# Nanobody mutants against the protease Prp

The target is the ribosomal processing cysteine protease Prp from Clostridia.

Target sequence: MIKIEILRKENSTVGFKISGHALSQAEMKKASGLYDLICNSVSVLSQSVVIGIEEVLGIKTNYEIRDGYLYLNLSNLKSEDIDKCQLLLLTFEKSIESVIESIKLNFGTKKDGEYIRLVKEEVY

Starting nanobody, numbered sequentially along its chain: QLQLVESGGGLVQPGGSLRLSCEASGFTGAPGEDGWYRQAPGKQRELVAFIGIFGGTGYADSVKGRFTISRDNAKNTVYLQMNSLRPEDTAIYYCAKALFVSIRGRFRRERYWGKGTPVTVSS

Predicted structure:
Amino acid sequence: MIKIEILRKENSTVGFKISGHALSQAEMKKASGLYDLICNSVSVLSQSVVIGIEEVLGIKTNYEIRDGYLYLNLSNLKSEDIDKCQLLLLTFEKSIESVIESIKLNFGTKKDGEYIRLVKEEVY
Amino acid sequence: QLQLVESGGGLVQPGGSLRLSCEASGFTGAPGEDGWYRQAPGKQRELVAFIGIFGGTGYADSVKGRFTISRDNAKNTVYLQMNSLRPEDTAIYYCAKALFVSIRGRFRRERYWGKGTPVTVSS
Repeated sequence: MIKIEILRKENSTVGFKISGHALSQAEMKKASGLYDLICNSVSVLSQSVVIGIEEVLGIKTNYEIRDGYLYLNLSNLKSEDIDKCQLLLLTFEKSIESVIESIKLNFGTKKDGEYIRLVKEEVY
Repeated sequence: QLQLVESGGGLVQPGGSLRLSCEASGFTGAPGEDGWYRQAPGKQRELVAFIGIFGGTGYADSVKGRFTISRDNAKNTVYLQMNSLRPEDTAIYYCAKALFVSIRGRFRRERYWGKGTPVTVSS
């Protein structure tokens, strides 16, 4: 399962934390490519936010990318810089919601809860 | 300096199996996707398989169901299990690793290539 935590601070989104663990070979085959699709979608969408902030906006951030883990936390940046990132962060959140809705519509509510979960967490 | 070393190639009969390994060393950036590519004589290099940071995989249609990509993070090694090999699989196989790096103060996604390992499938 991939867990996506949207980090909130007051009225702003200030990042996300993504964690996932590999399924066994048998579980991957049983998923018939659905878990691969979800993992690759989340990977591309989340990395695009980091690229947009770091390379396109030129804002240095605290990020961590390692196998099974991607973390972005902007809560210690200036308000101006956090504001510049909102379009990217909200687009990411809405994109993940769209992926979850697509799974729900095509494979049922059980399948979306089995592979991907989106939560919001307030940070200080 | 990042180095990618492929091994496990060779000559095999049709229907046989090979397991390719790609050991990476000298990492200086955050990991991205790993992949296997191949280039047959007179053809362009093509993607064979990839594996992302959350373990999602993808395969070329020509190899689906026969090839399996996997990764052992403790060994910094990516594998390609090739089963039911066909003469059409004859190529030089290259591993590739994508990394996020800071180059001259710029955040970049860079792809690094191995030198390749030849695979020949013939009777």

Every structure and binding outcome here comes from computation, not from experiment.

## The CDR3 and CDR2 loops

Q: What does F100L, in the nanobody's CDR3, do to the starting design?

A: It gives a poorer predicted binder. F100 rests against target Q47, I51 and I65, whereas the leucine mutant cannot be placed reliably. Leucine may be too small to cover this largely hydrophobic patch.

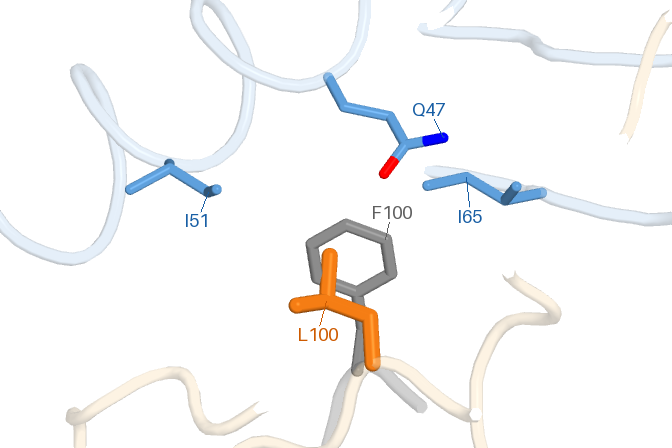
F100L is shown with the old side chain gray, the new one orange, and target Q47, I51 and I65 blue. In every panel, a dashed line is a polar contact in that particular model; the description keeps to bonds found in a majority of the models.

Q: How does I53H in CDR2 fare?

A: Predicted affinity is lower. I53 touches target L70 and makes a backbone-to-backbone hydrogen bond with target G68. The mutant's placement is uncertain, perhaps because a polar ring suits this spot less well.

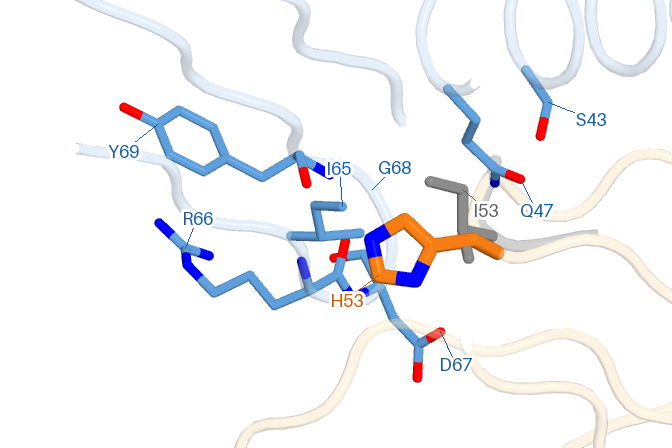
I53H is laid onto the earlier pose, near target Q47, I65 and G68.

Q: What follows from S102R in CDR3?

A: This mutant is superior by the score and becomes the working design. Serine only grazes target K60. Arginine lies against K60, forms a salt bridge with target E54 and hydrogen-bonds to the backbone of target T61. These gains apparently outweigh the repulsion from K60's positive charge.

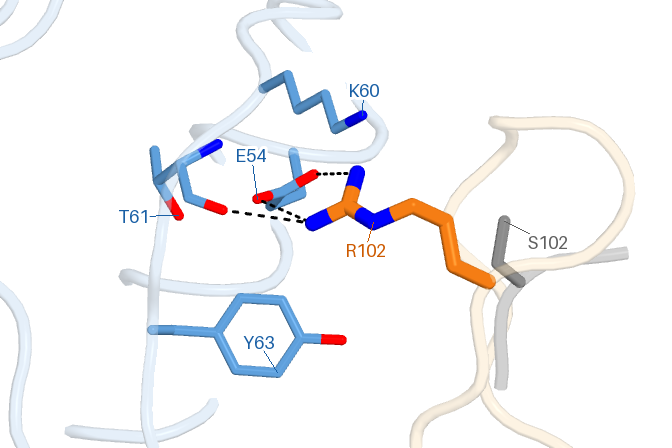
S102R appears with target E54, K60, T61 and Y63.

Q: With R102 in the binder, what does F100L do?

A: Predicted affinity is far lower. The ring's contacts with target Q47, I51 and I65 again give way to an uncertain complex, so the arginine does not seem to compensate.

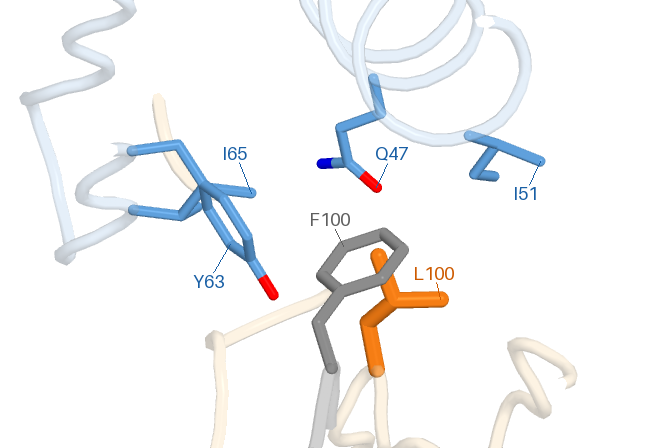
F100L is drawn beside target Q47, I51, Y63 and I65.

Q: What about R109N, further along CDR3?

A: It is far inferior by the score, and no dependable binding arrangement emerges. R109 has no consistent target contact in this working design, so the contacts do not explain the drop.

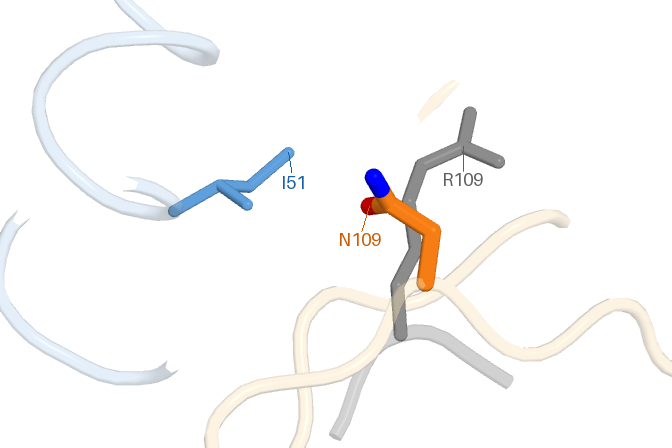
R109N is overlaid on the earlier pose, beside target I51.

## Across the three loops

Q: Does P31N in CDR1 make a difference?

A: Predicted affinity is about the same, and proline stays. P31 touches target I65 and R66; asparagine touches R66 and D67, while binder I53 gains contact with target Q47. The exchange appears to be even.

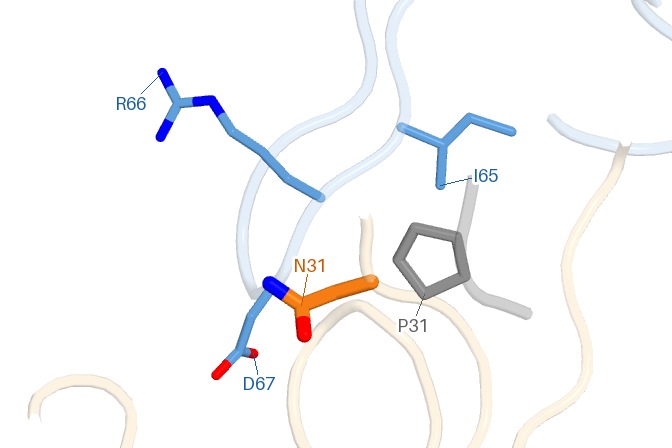
P31N is shown with target I65, R66 and D67.

Q: What happens when F54R puts a charge into CDR2?

A: The mutant is a far poorer predicted binder, with no trustworthy placement. F54 nestles among target I2, I18, C39, V42, S43, G68 and Y69. Burying a charge in this mostly nonpolar pocket is probably costly.

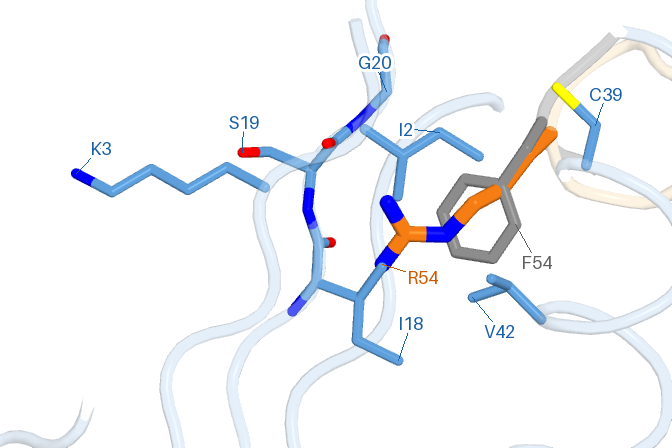
F54R is laid onto the earlier pose, among target I2, I18, C39 and V42.

Q: How does CDR3 take F107L?

A: By the score, the mutant is far inferior. F107 spreads across target V50, I51, E54 and Y63, while the leucine version has no clear position on the target. As at binder position 100, hydrophobicity alone seems insufficient without the broad ring.

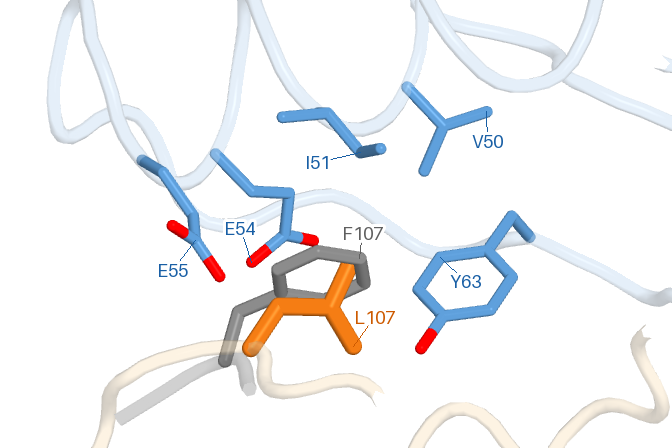
F107L appears beside target V50, I51, E54 and Y63.

Q: What comes of removing a CDR3 charge with R111Q?

A: The mutant is about level by the score and is not kept. Neither residue holds a lasting target contact. Binder I53 and F100 lose contact with target I65, at no evident cost.

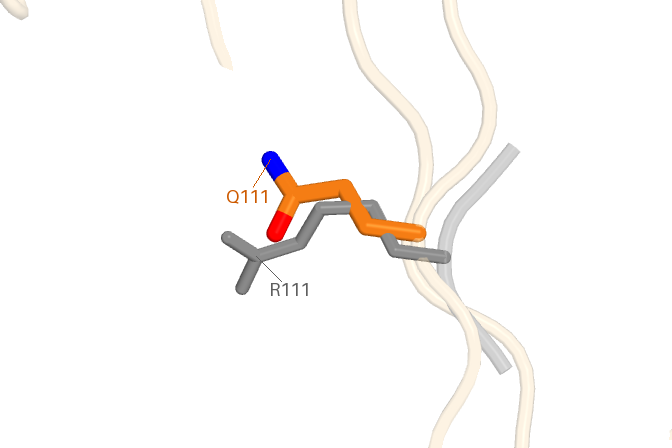
R111Q is shown with no target residue near enough to draw.

Q: What does adding a side chain to CDR2 with G52N do?

A: Predicted affinity is higher, and N52 joins the working design. Glycine has no stable contact, whereas asparagine hydrogen-bonds to target N40 and leans on S43. The backbone of binder G32 also gains a hydrogen bond to target Q47. A small polar group seems to suit these polar helix residues.

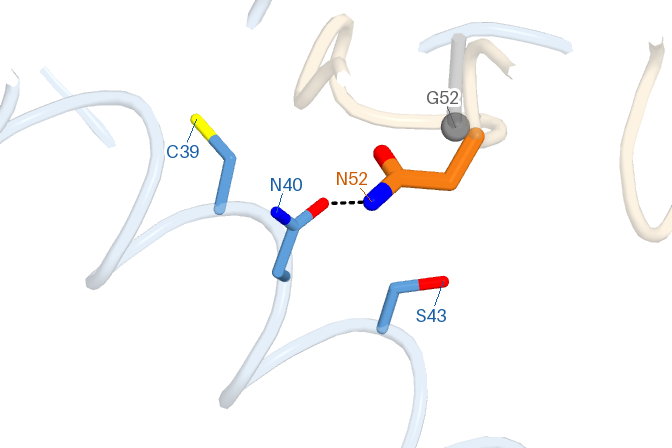
G52N is drawn with target C39, N40 and S43.

Q: And G32H, in CDR1?

A: It makes a better predicted binder and is carried forward. Histidine hydrogen-bonds to target Q47, which glycine reaches through its backbone. The backbone of binder P31 now bonds to Q47 too, binder I53 rests against it, and binder N52 adds a hydrogen bond to target S43. The benefit may come from this whole network.

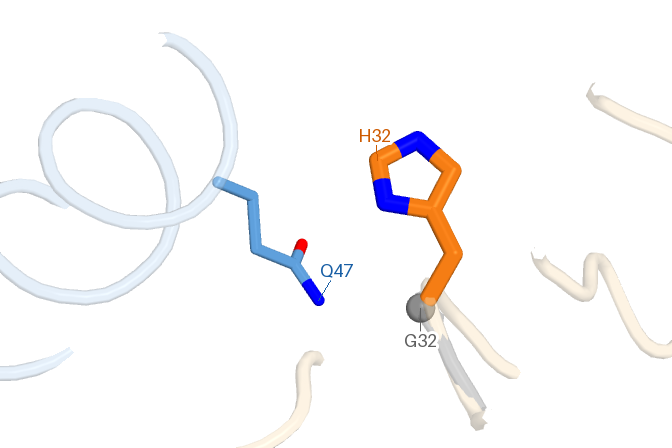
G32H is shown beside target Q47.

## Around the aromatic residues of CDR3 and CDR2

Q: How does R102K, which keeps the charge, compare?

A: Predicted affinity is far lower. Lysine retains the salt bridge to target E54 but loses the K60 contact and the bond to the T61 backbone. Elsewhere, binder P31 loses its bond to target Q47, I53 its contact with Q47, and F54 its backbone bond to target S43. Arginine's branched, hydrogen-bonding tip probably matters beyond its charge.

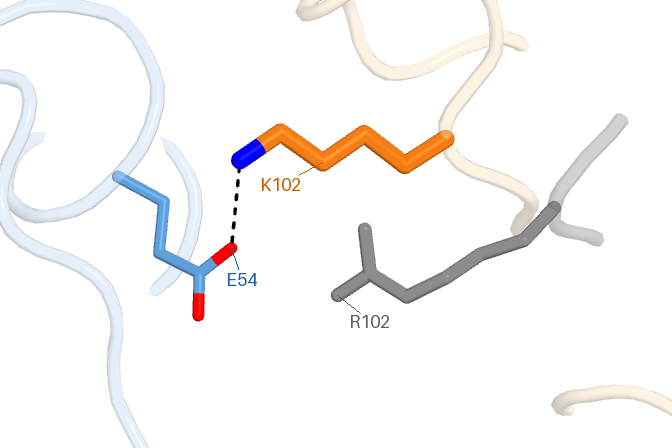
R102K appears with target E54, the old binder laid onto the new pose.

Q: What does G56N do in CDR2?

A: It yields a far poorer predicted binder. G56 just brushes target D36, C39 and N40, and the mutant cannot be positioned with confidence. There may be no room for asparagine, or the loop may need glycine's backbone freedom.

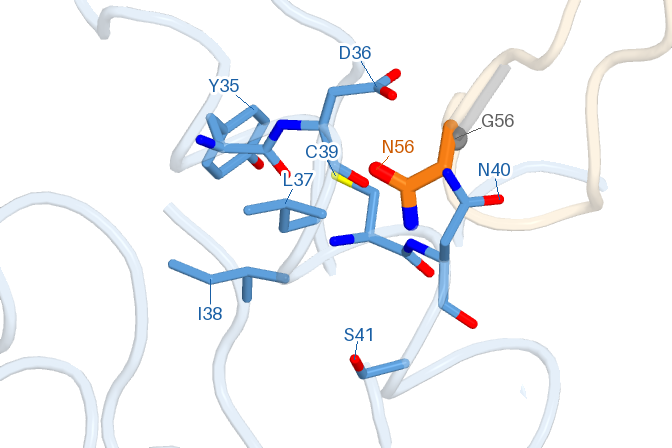
G56N is overlaid on the earlier pose, near target D36, C39 and N40.

Q: Where does R102N in CDR3 rank?

A: It is inferior by the score. Arginine's contacts with target E54, K60 and T61 vanish without replacement, and binder F100 loses touch with target Y63. The neutral asparagine is probably too short to reach.

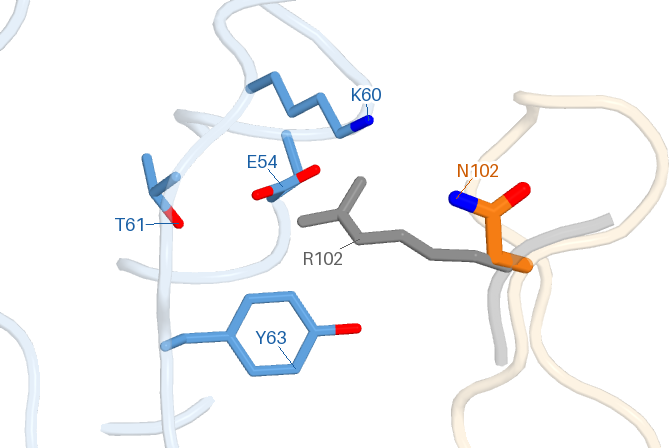
R102N is drawn with target E54, K60, T61 and Y63.

Q: What is the effect of G55A in CDR2?

A: Predicted affinity is essentially unchanged, and glycine stays. Both residues merely skim target D36 and C39, though binder I53 gains contact with target S43 in the mutant. A methyl group appears to be tolerated.

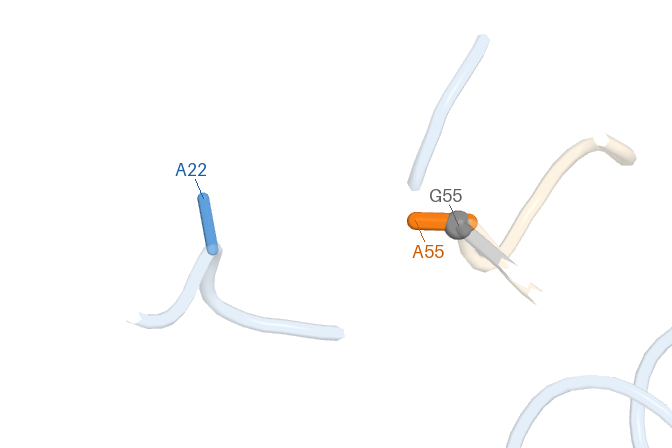
G55A is shown near target A22.

Q: What if N52S shortens a CDR2 side chain?

A: The mutant is a comparable predicted binder, and the working design keeps N52. Serine preserves the hydrogen bonds to target N40 and S43, though not the packing against S43. Binder I53 picks up contact with S43 and loses target L70. The hydrogen bonds, more than size, seem to count here.

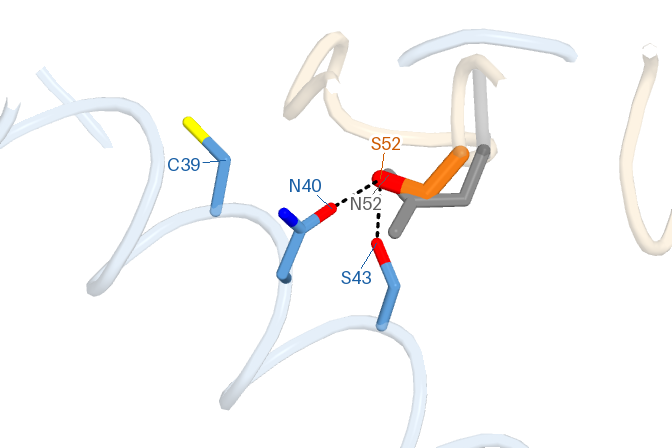
N52S appears with target C39, N40 and S43.

Q: How does R109H in CDR3 turn out?

A: Its predicted affinity is lower. In the present working design, R109 lies against target I51 and forms a salt bridge with E55. Histidine holds neither, and binder F100 loses contact with target V50 and Y63. Length and charge may matter, which would also fit R109N, although the bridge is not seen in that earlier design.

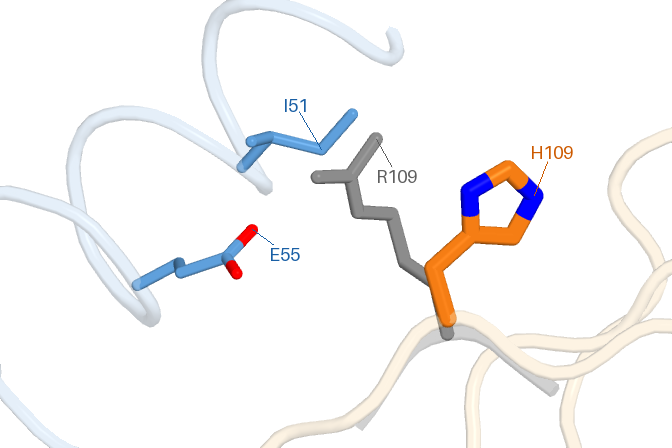
R109H is drawn beside target I51 and E55.

Q: What does an aromatic ring do in the CDR3 mutation R102F?

A: The mutant is far inferior by the score, and its placement is unreliable. Phenylalanine can supply neither arginine's salt bridge to target E54 nor its hydrogen bond to the T61 backbone. Of the residues tried here, only arginine makes both, which may explain its advantage.

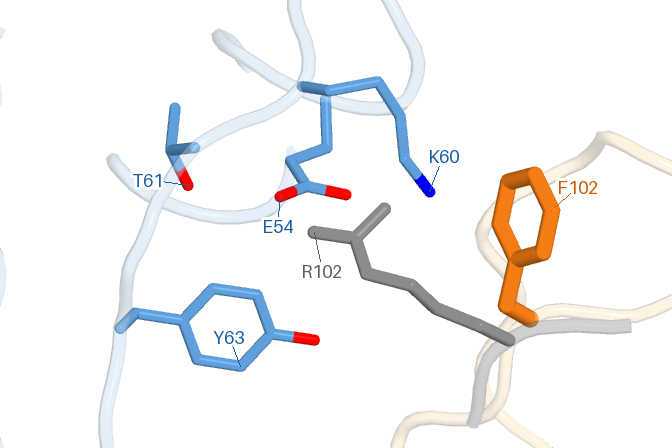
R102F is shown with target E54, K60, T61 and Y63.

## The whole interface

The best design carries G32H, G52N and S102R. It is a far better predicted binder than the start, and its interface is modelled with confidence.

Final sequence: QLQLVESGGGLVQPGGSLRLSCEASGFTGAPHEDGWYRQAPGKQRELVAFINIFGGTGYADSVKGRFTISRDNAKNTVYLQMNSLRPEDTAIYYCAKALFVRIRGRFRRERYWGKGTPVTVSS

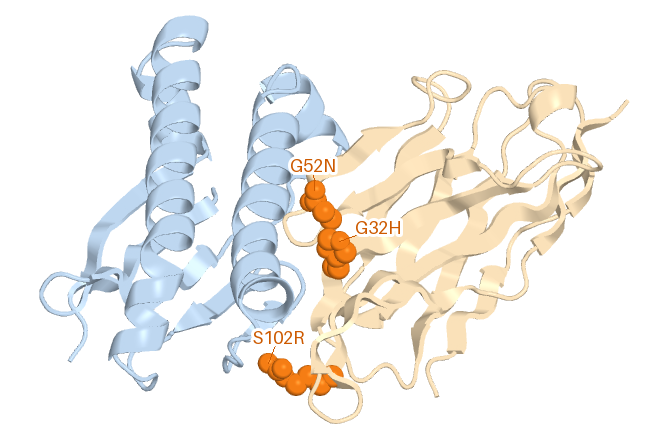
The final complex shows the target in pale blue and the binder in pale orange, with side chains that differ from the start as orange spheres.

The predictions favor three phenylalanines on the binder: F54 in the pocket around target I18, C39 and V42, and F100 and F107 on the surface around target V50, I51 and Y63. Beside them, aliphatic I53 touches target L70 and pairs its backbone with target G68.

Around this core they favor well-matched polar groups. Binder H32 bonds to target Q47, and asparagine or serine at binder position 52 bonds to target N40 and S43. Arginines at 102 and 109 reach target E54 and E55. Binder T57 also bonds to target D36 and N40, and framework R71 pairs with target D67, though no mutant tests either.

The predictions argue against shrinking binder F100 or F107 to leucine, putting arginine at 54 or histidine at 53, and enlarging G56 to asparagine. They also favor leaving R102 and R109 in place: at 102, even lysine is a poor substitute.